Researcher: The target is small ribosomal subunit protein bS16 from Lactobacillaceae: MAVKIRLKRMGAKKRPFYRVVIADSRSPRDGRFIETVGTYNPISQPAEIKLDEEKILSWLGNGAQPSDTVRNLLSNAGILAKYNESKSGKKPAKKATTKEASAKKPTDKNTVAEIKAYLDAQGTAYTSSAKKADLLALV

The starting antibody Fv has heavy (HC) and light (LC) chains, each numbered sequentially: VH: EVQLVESGAEVKKPGSSVKVSCKASGGTFSNDAISWVRQAPGQGLEWMGRIFPAYSITRYAQKFQGRVTITADESTSTAYMELSSLRSEDTAVYYCARTGSGYYDNDFAYWGQGTTVTVSS VL: QSALTQPASVSGSLGQSVTISCTGTSSNIGGYFWVSWYQQHPGKAPNLMIYDTNRASGVSNRFSGSKSGNTASLTISGLQAEDEADYYCSSKDDNFRPVFGGGTKLTVL

Structure prediction before any mutation:
Amino acid sequence: MAVKIRLKRMGAKKRPFYRVVIADSRSPRDGRFIETVGTYNPISQPAEIKLDEEKILSWLGNGAQPSDTVRNLLSNAGILAKYNESKSGKKPAKKATTKEASAKKPTDKNTVAEIKAYLDAQGTAYTSSAKKADLLALV
Amino acid sequence: EVQLVESGAEVKKPGSSVKVSCKASGGTFSNDAISWVRQAPGQGLEWMGRIFPAYSITRYAQKFQGRVTITADESTSTAYMELSSLRSEDTAVYYCARTGSGYYDNDFAYWGQGTTVTVSS
Amino acid sequence: QSALTQPASVSGSLGQSVTISCTGTSSNIGGYFWVSWYQQHPGKAPNLMIYDTNRASGVSNRFSGSKSGNTASLTISGLQAEDEADYYCSSKDDNFRPVFGGGTKLTVL
């Protein structure tokens, strides 16, 4: 089934107020929607946006397609970034690289990424452009 | 017309589980959420969770997360609510309910007759 | 721990009007979420009376719902004996889940 995430206009004339809704595009004649997952008041100062992140992530995972406007709202709220992380977070299936769980002190045989992961775990600050030697000096 | 018929009353011991069924007839089962609402003796209504059968998408109230499981069988038009690790505080009438329009999320126009679950040692 | 507060009881005389309040917050009743009202007689399932500005099918026009600020109100005019029941409001919580008020017992005198 095609499932969309879109705005539904509510409120009085000249005062647009929107709900962010999950809709089944198979029943356009009925005007039905499945549930409300947010509200958007563009007129208020500042604009009021309230999004049910947990529910929206669930619907995105089930293939719901946001409209262009909803996509912008989700992007600005950081929800699309969080969705993309959850999809890719199960993937690097690489050996423990940047998240070196070992408490072992890094050496020059470790990558820059591994040394930065160690320093992050220790709470040690470094510049993102630091060279390997500089990072090892902080170990 | 939409009708919701629930399974019969249950008496359970603490620590066990209960599974209540809700058979729907009339209308379209797959396209509307089935919610579960309970009411302890002398107390108010408490929403537990829901399922959208066509999408197998569930949502639970935080209080019940981890103890409640809601499922649906489209072939029999039946929803189920299972509550585990029962305590005496779970003694209540358990209702299934359905929205009238699907528009307002909280417009439960159709209710089962209620299933009394008693948890006693 | 209801997010919606109702008085425990109200009373009114036959033929009079009564108003039952339901107080929430600016994020539900005061904001963008609809309020529904339910009537429940003893031993029966709840019965939907009002959702947003609409009366449910078969509900008398003696029942009306309104809201102002963070408070929703159910008004029942021309009170009749069968109106004696428990009444619940419903809206959503901050996580968009349905919630009910604690309920109000209406006694018709």

Modeller: All structures and binding outcomes here are computed predictions, not measurements.

Researcher: What happens with Y to M at HC position 55 plus Y to V at HC position 103?

Modeller: The pair is predicted to impair binding. In the starting design, HC Y55 rests against target V3, I34 and W59, and HC Y103 against target K8 and F33. The variant cannot be placed reliably, and neither change can be blamed alone.

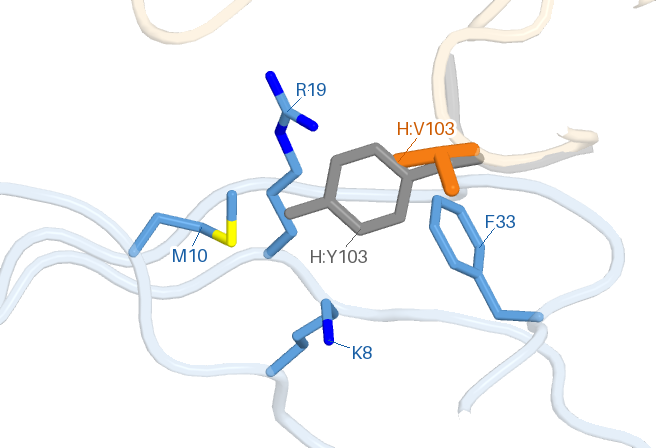
Y to V at HC position 103, overlaid on the earlier pose, with the old side chain gray, the new orange, and target K8, M10, R19 and F33 blue. Here and below, any dashes link polar atoms that lie close in one sampled model; only those that persist from model to model count as bonds in the text.

Researcher: And F to H at HC position 52?

Modeller: Predicted binding is essentially unchanged, so F stays. This CDR-H2 phenylalanine lies against target I34, E35 and W59. Histidine keeps only I34, and LC W34 loses target M10, apparently at little cost.

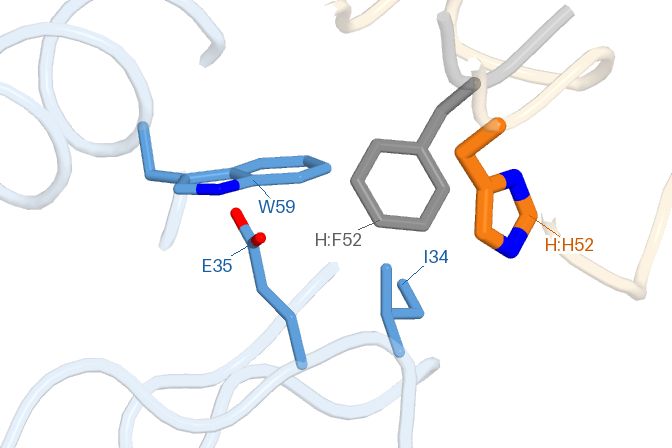
F to H at HC position 52, with target I34, E35 and W59.

Researcher: What about G to L at LC position 31?

Modeller: That is predicted to improve binding, making this variant the incumbent, the design to beat. Glycine has no stable contact, whereas leucine brushes target F17 and N41. Some added nonpolar contact or a stiffer CDR-L1 may explain the gain.

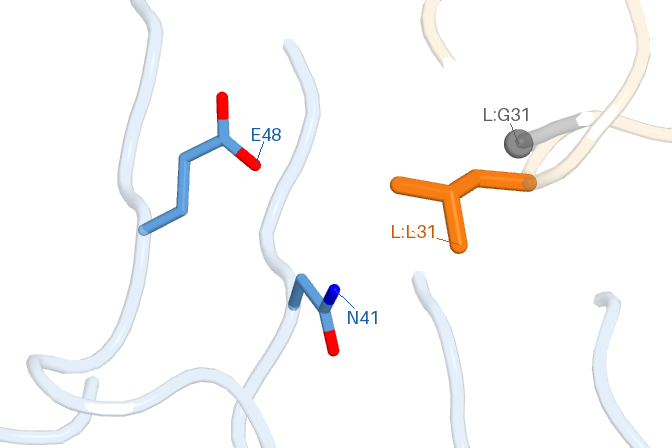
G to L at LC position 31, overlaid on the new pose, with target N41 and E48.

Researcher: How does A to G at HC position 54 fare?

Modeller: It is computed to be neutral, and alanine remains. Neither residue steadily engages the target, although HC D105 loses its hydrogen bond to target T36.

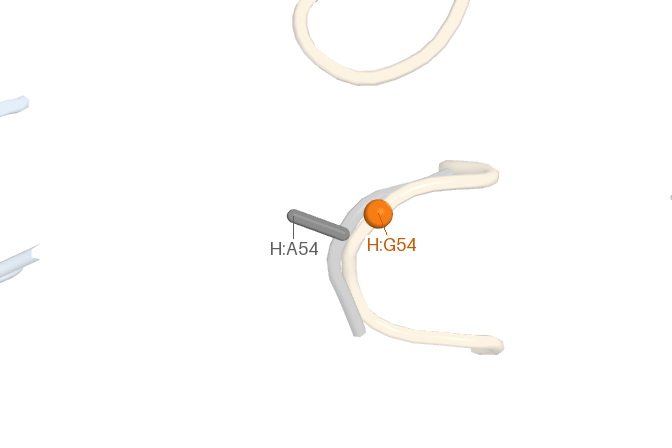
A to G at HC position 54, with no target residue near enough to show.

Researcher: And T to R at HC position 99, in CDR-H3?

Modeller: This change is predicted to boost binding and joins the incumbent. Threonine makes no lasting contact, while the longer arginine hydrogen-bonds to the backbone of target F33. HC Y103 also gains contact with target R32. Together these seem to outweigh HC F52 losing target W59.

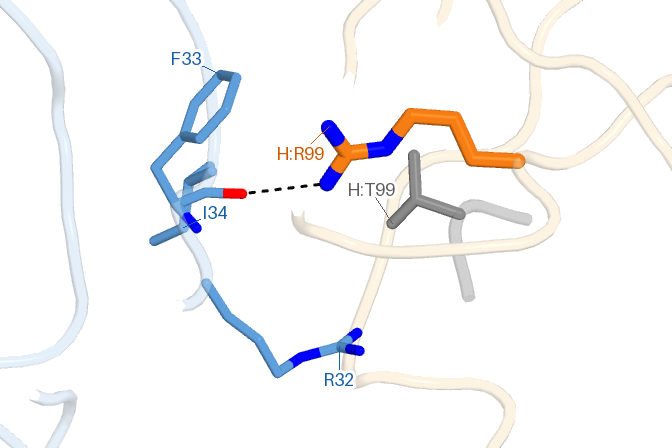
T to R at HC position 99, with target R32, F33 and I34.

Researcher: What does D to S at HC position 32 do?

Modeller: It is computed to be unfavorable, so aspartate stays. This CDR-H1 residue, salt-bridged to target R32 in the starting design, only grazes it in the incumbent, and serine has no steady partner. Elsewhere, HC I57 loses target N62, while HC T58 and R59 gain polar contacts. Lost charge attraction is a plausible cause.

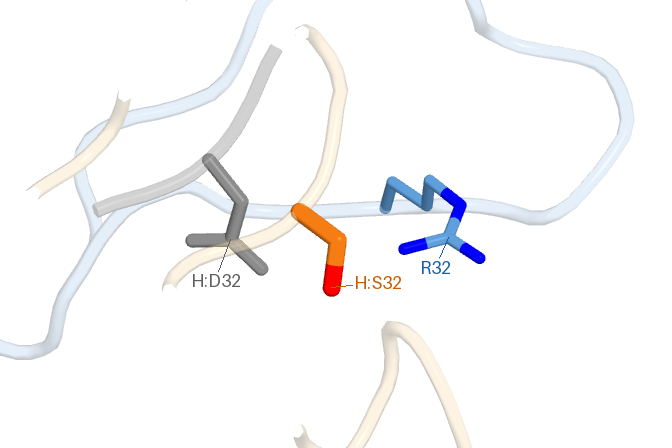
D to S at HC position 32, with target R32.

Researcher: Suppose R to Y at HC position 99 comes with L to I at LC position 31?

Modeller: Together they are predicted to diminish binding, and neither is kept. Isoleucine sits against target F17, as leucine now does, but tyrosine loses the bond to target F33. HC R59 also switches its salt bridge from target E35 to D52. The missing hydrogen bond is a suspect, though this variant cannot separate the changes.

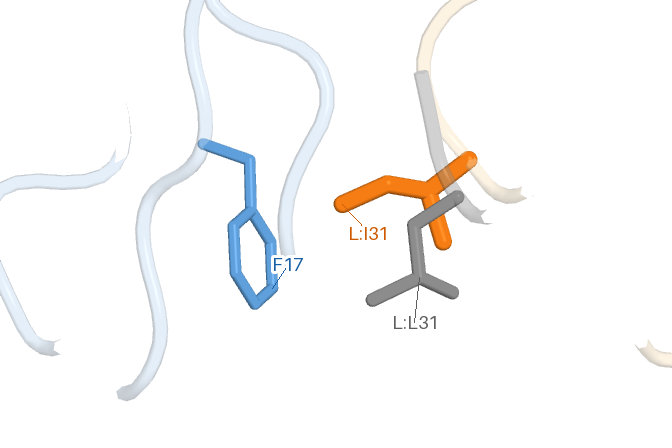
L to I at LC position 31, with target F17.

Researcher: What about Y to D at HC position 55?

Modeller: Binding is predicted to be severely impaired, so the incumbent stands. Tyrosine covers target V3, I34 and W59, and with aspartate no dependable pose emerges. A carboxylate may be costly to strip of water beside that hydrophobic patch.

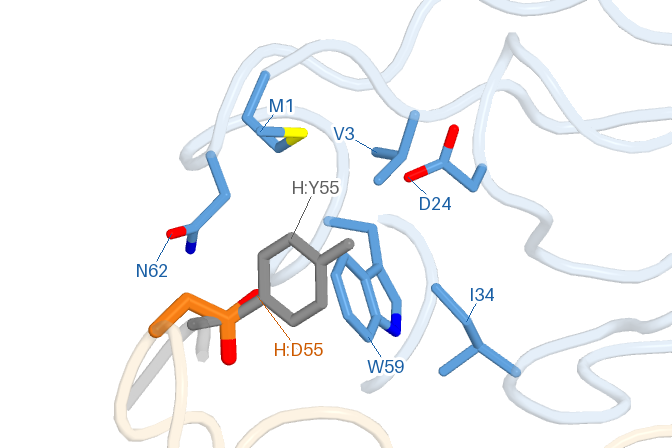
Y to D at HC position 55, overlaid on the earlier pose, with target residues including V3, D24, I34 and W59.

Researcher: And Y to S at that same HC position?

Modeller: Predicted binding holds roughly level, and tyrosine is retained. Serine leaves the patch and just skims target S58 as the pose shifts. HC F52 moves from target I34 and E35 to K55 and S58, HC I57 loses target W59, and HC R50 pairs with target D52. The ring thus looks dispensable, suggesting that aspartate's problem is its charge.

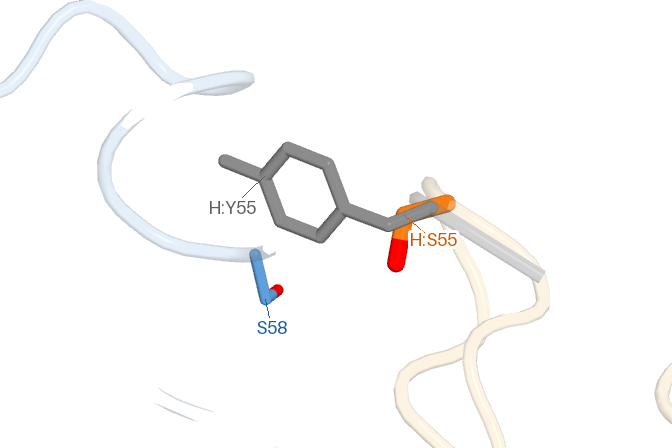
Y to S at HC position 55, overlaid on the new pose, with target S58.

Researcher: How about F to Y at LC position 96, in CDR-L3?

Modeller: The change is computed to be unfavorable and is dropped. Both rings lie along target T36 through T39 and D52, and tyrosine adds K50. Other contacts form elsewhere, while HC Y103 loses target R32. The contacts do not clearly explain this result.

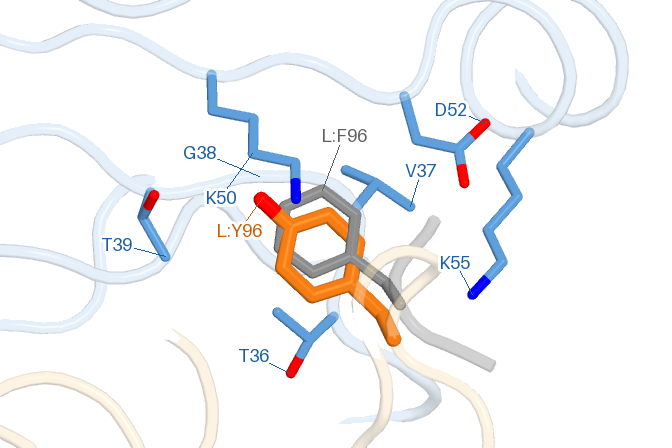
F to Y at LC position 96, with target T36 through T39, K50, D52 and K55.

Researcher: What follows from R to F at HC position 99?

Modeller: It is predicted to impair binding, so arginine stays. Phenylalanine finds no stable partner and cannot hydrogen-bond to the backbone of target F33, although HC Y103 gains contact with that residue. This single change suggests that the position needs arginine's polar reach more than bulk.

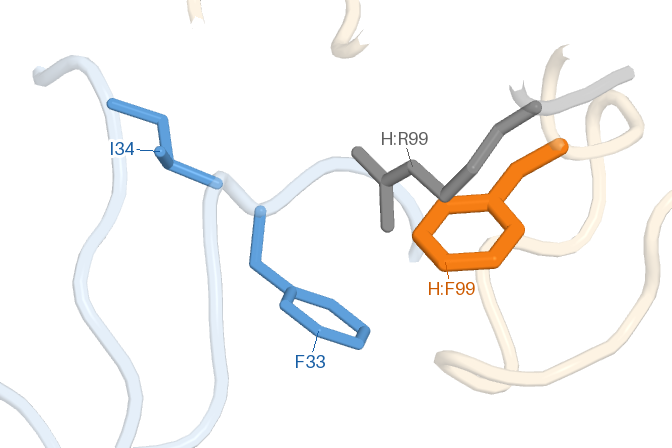
R to F at HC position 99, with target F33 and I34.

Researcher: And R to H at HC position 50?

Modeller: Little difference in binding is predicted, leaving the incumbent in place. Arginine forms a salt bridge with target E35 but sits near the positive target K55. Histidine only just reaches E35, so losing both attraction and repulsion may balance out.

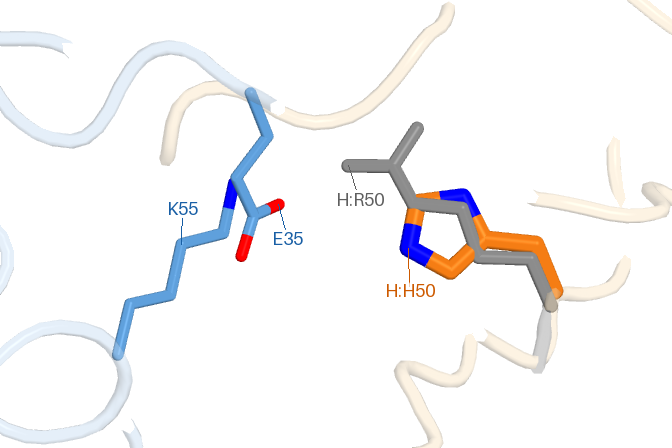
R to H at HC position 50, with target E35 and K55.

Researcher: What does Y to L at LC position 32 do?

Modeller: It is computed to be about neutral and is not adopted. Tyrosine contacts target F17, T39 and N41, with a backbone hydrogen bond to target R19. Leucine retains only F17, which may be the contact that matters here.

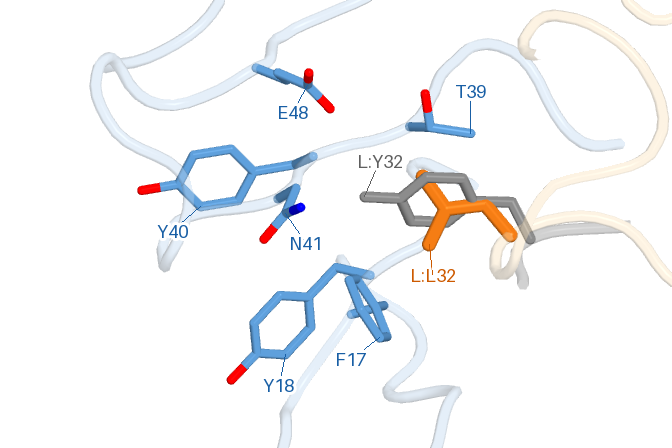
Y to L at LC position 32, with target residues including F17, T39 and N41.

Researcher: What about R to K at HC position 59 with D to G at HC position 105?

Modeller: That combination is predicted to diminish binding sharply and is set aside. In the incumbent, HC R59 pairs with target E35, while HC D105 pairs with target R19, leans on F33 and hydrogen-bonds to T36. Lysine turns to target E54, and glycine merely grazes target E35 and K55. The pose shifts, breaking the contacts of HC G102 and Y103 with target G31 through F33. Either change could be responsible.

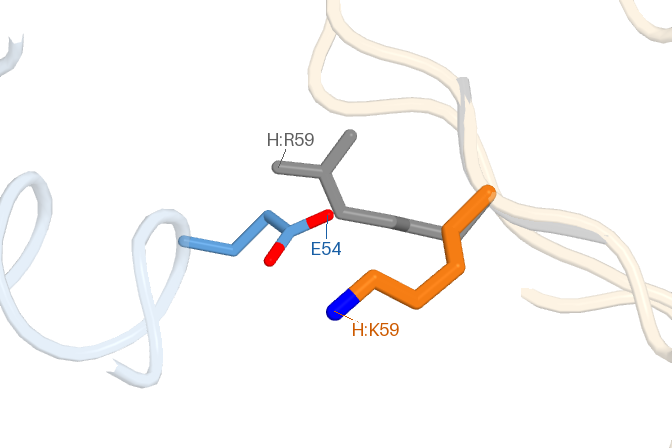
R to K at HC position 59, overlaid on the new pose, with target E54.

Researcher: And F to W at LC position 33 with R to E at LC position 97?

Modeller: They are predicted to boost binding greatly, and both enter the incumbent. Where phenylalanine only brushes target R19 and T39, the larger tryptophan settles against both and T36. Arginine has no steady partner in the previous incumbent, whereas glutamate forms a salt bridge with target K55, despite lying near target E35. LC Y32 also gains target Y18. Fuller packing and better charge pairing may both contribute, but their shares are unknown.

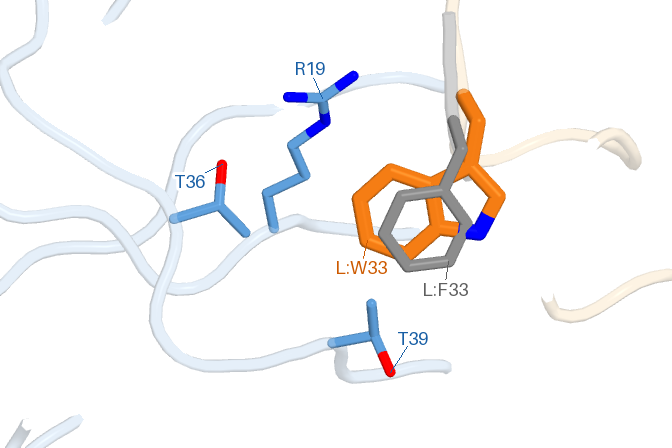
F to W at LC position 33, with target R19, T36 and T39.

Researcher: Which design comes out best overall?

Modeller: The one carrying HC R99 and LC L31, W33 and E97, predicted to bind far better than the start: VH: EVQLVESGAEVKKPGSSVKVSCKASGGTFSNDAISWVRQAPGQGLEWMGRIFPAYSITRYAQKFQGRVTITADESTSTAYMELSSLRSEDTAVYYCARRGSGYYDNDFAYWGQGTTVTVSS VL: QSALTQPASVSGSLGQSVTISCTGTSSNIGLYWWVSWYQQHPGKAPNLMIYDTNRASGVSNRFSGSKSGNTASLTISGLQAEDEADYYCSSKDDNFEPVFGGGTKLTVL

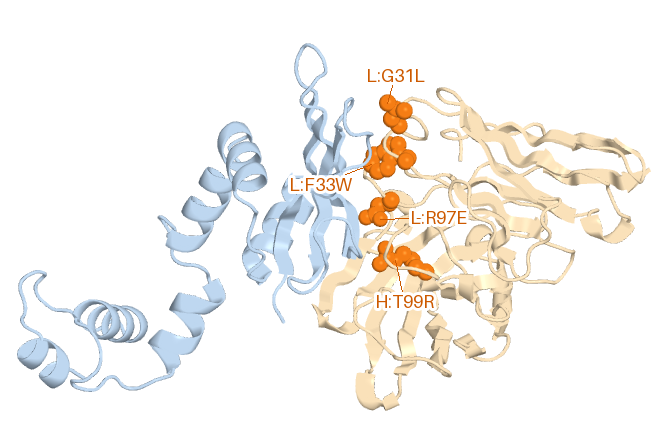
The whole final complex, with the target pale blue, the binder pale orange and side chains differing from the start as orange spheres.

Researcher: What does this target want from a binder?

Modeller: The predictions favor a CDR-H3 that hydrogen-bonds to the backbone of target F33, through arginine at HC 99 and the backbone of HC G102. They also favor nonpolar light-chain packing, with leucine at LC 31 against target F17 and phenylalanine at LC 96 over target V37 and G38. Tryptophan at LC 33 by target R19 and glutamate at LC 97 by target K55 are supported as a pair. So are HC R59 and D105, which complement the charges of target E35 and R19.

HC 50, 52 and 54 and LC 32 tolerate the changes tried, and HC 55 accepts tyrosine or serine. The predictions argue against aspartate at HC 55 beside the target's hydrophobic patch, an aromatic ring in place of HC R99, serine in place of HC D32, and an added hydroxyl on LC F96.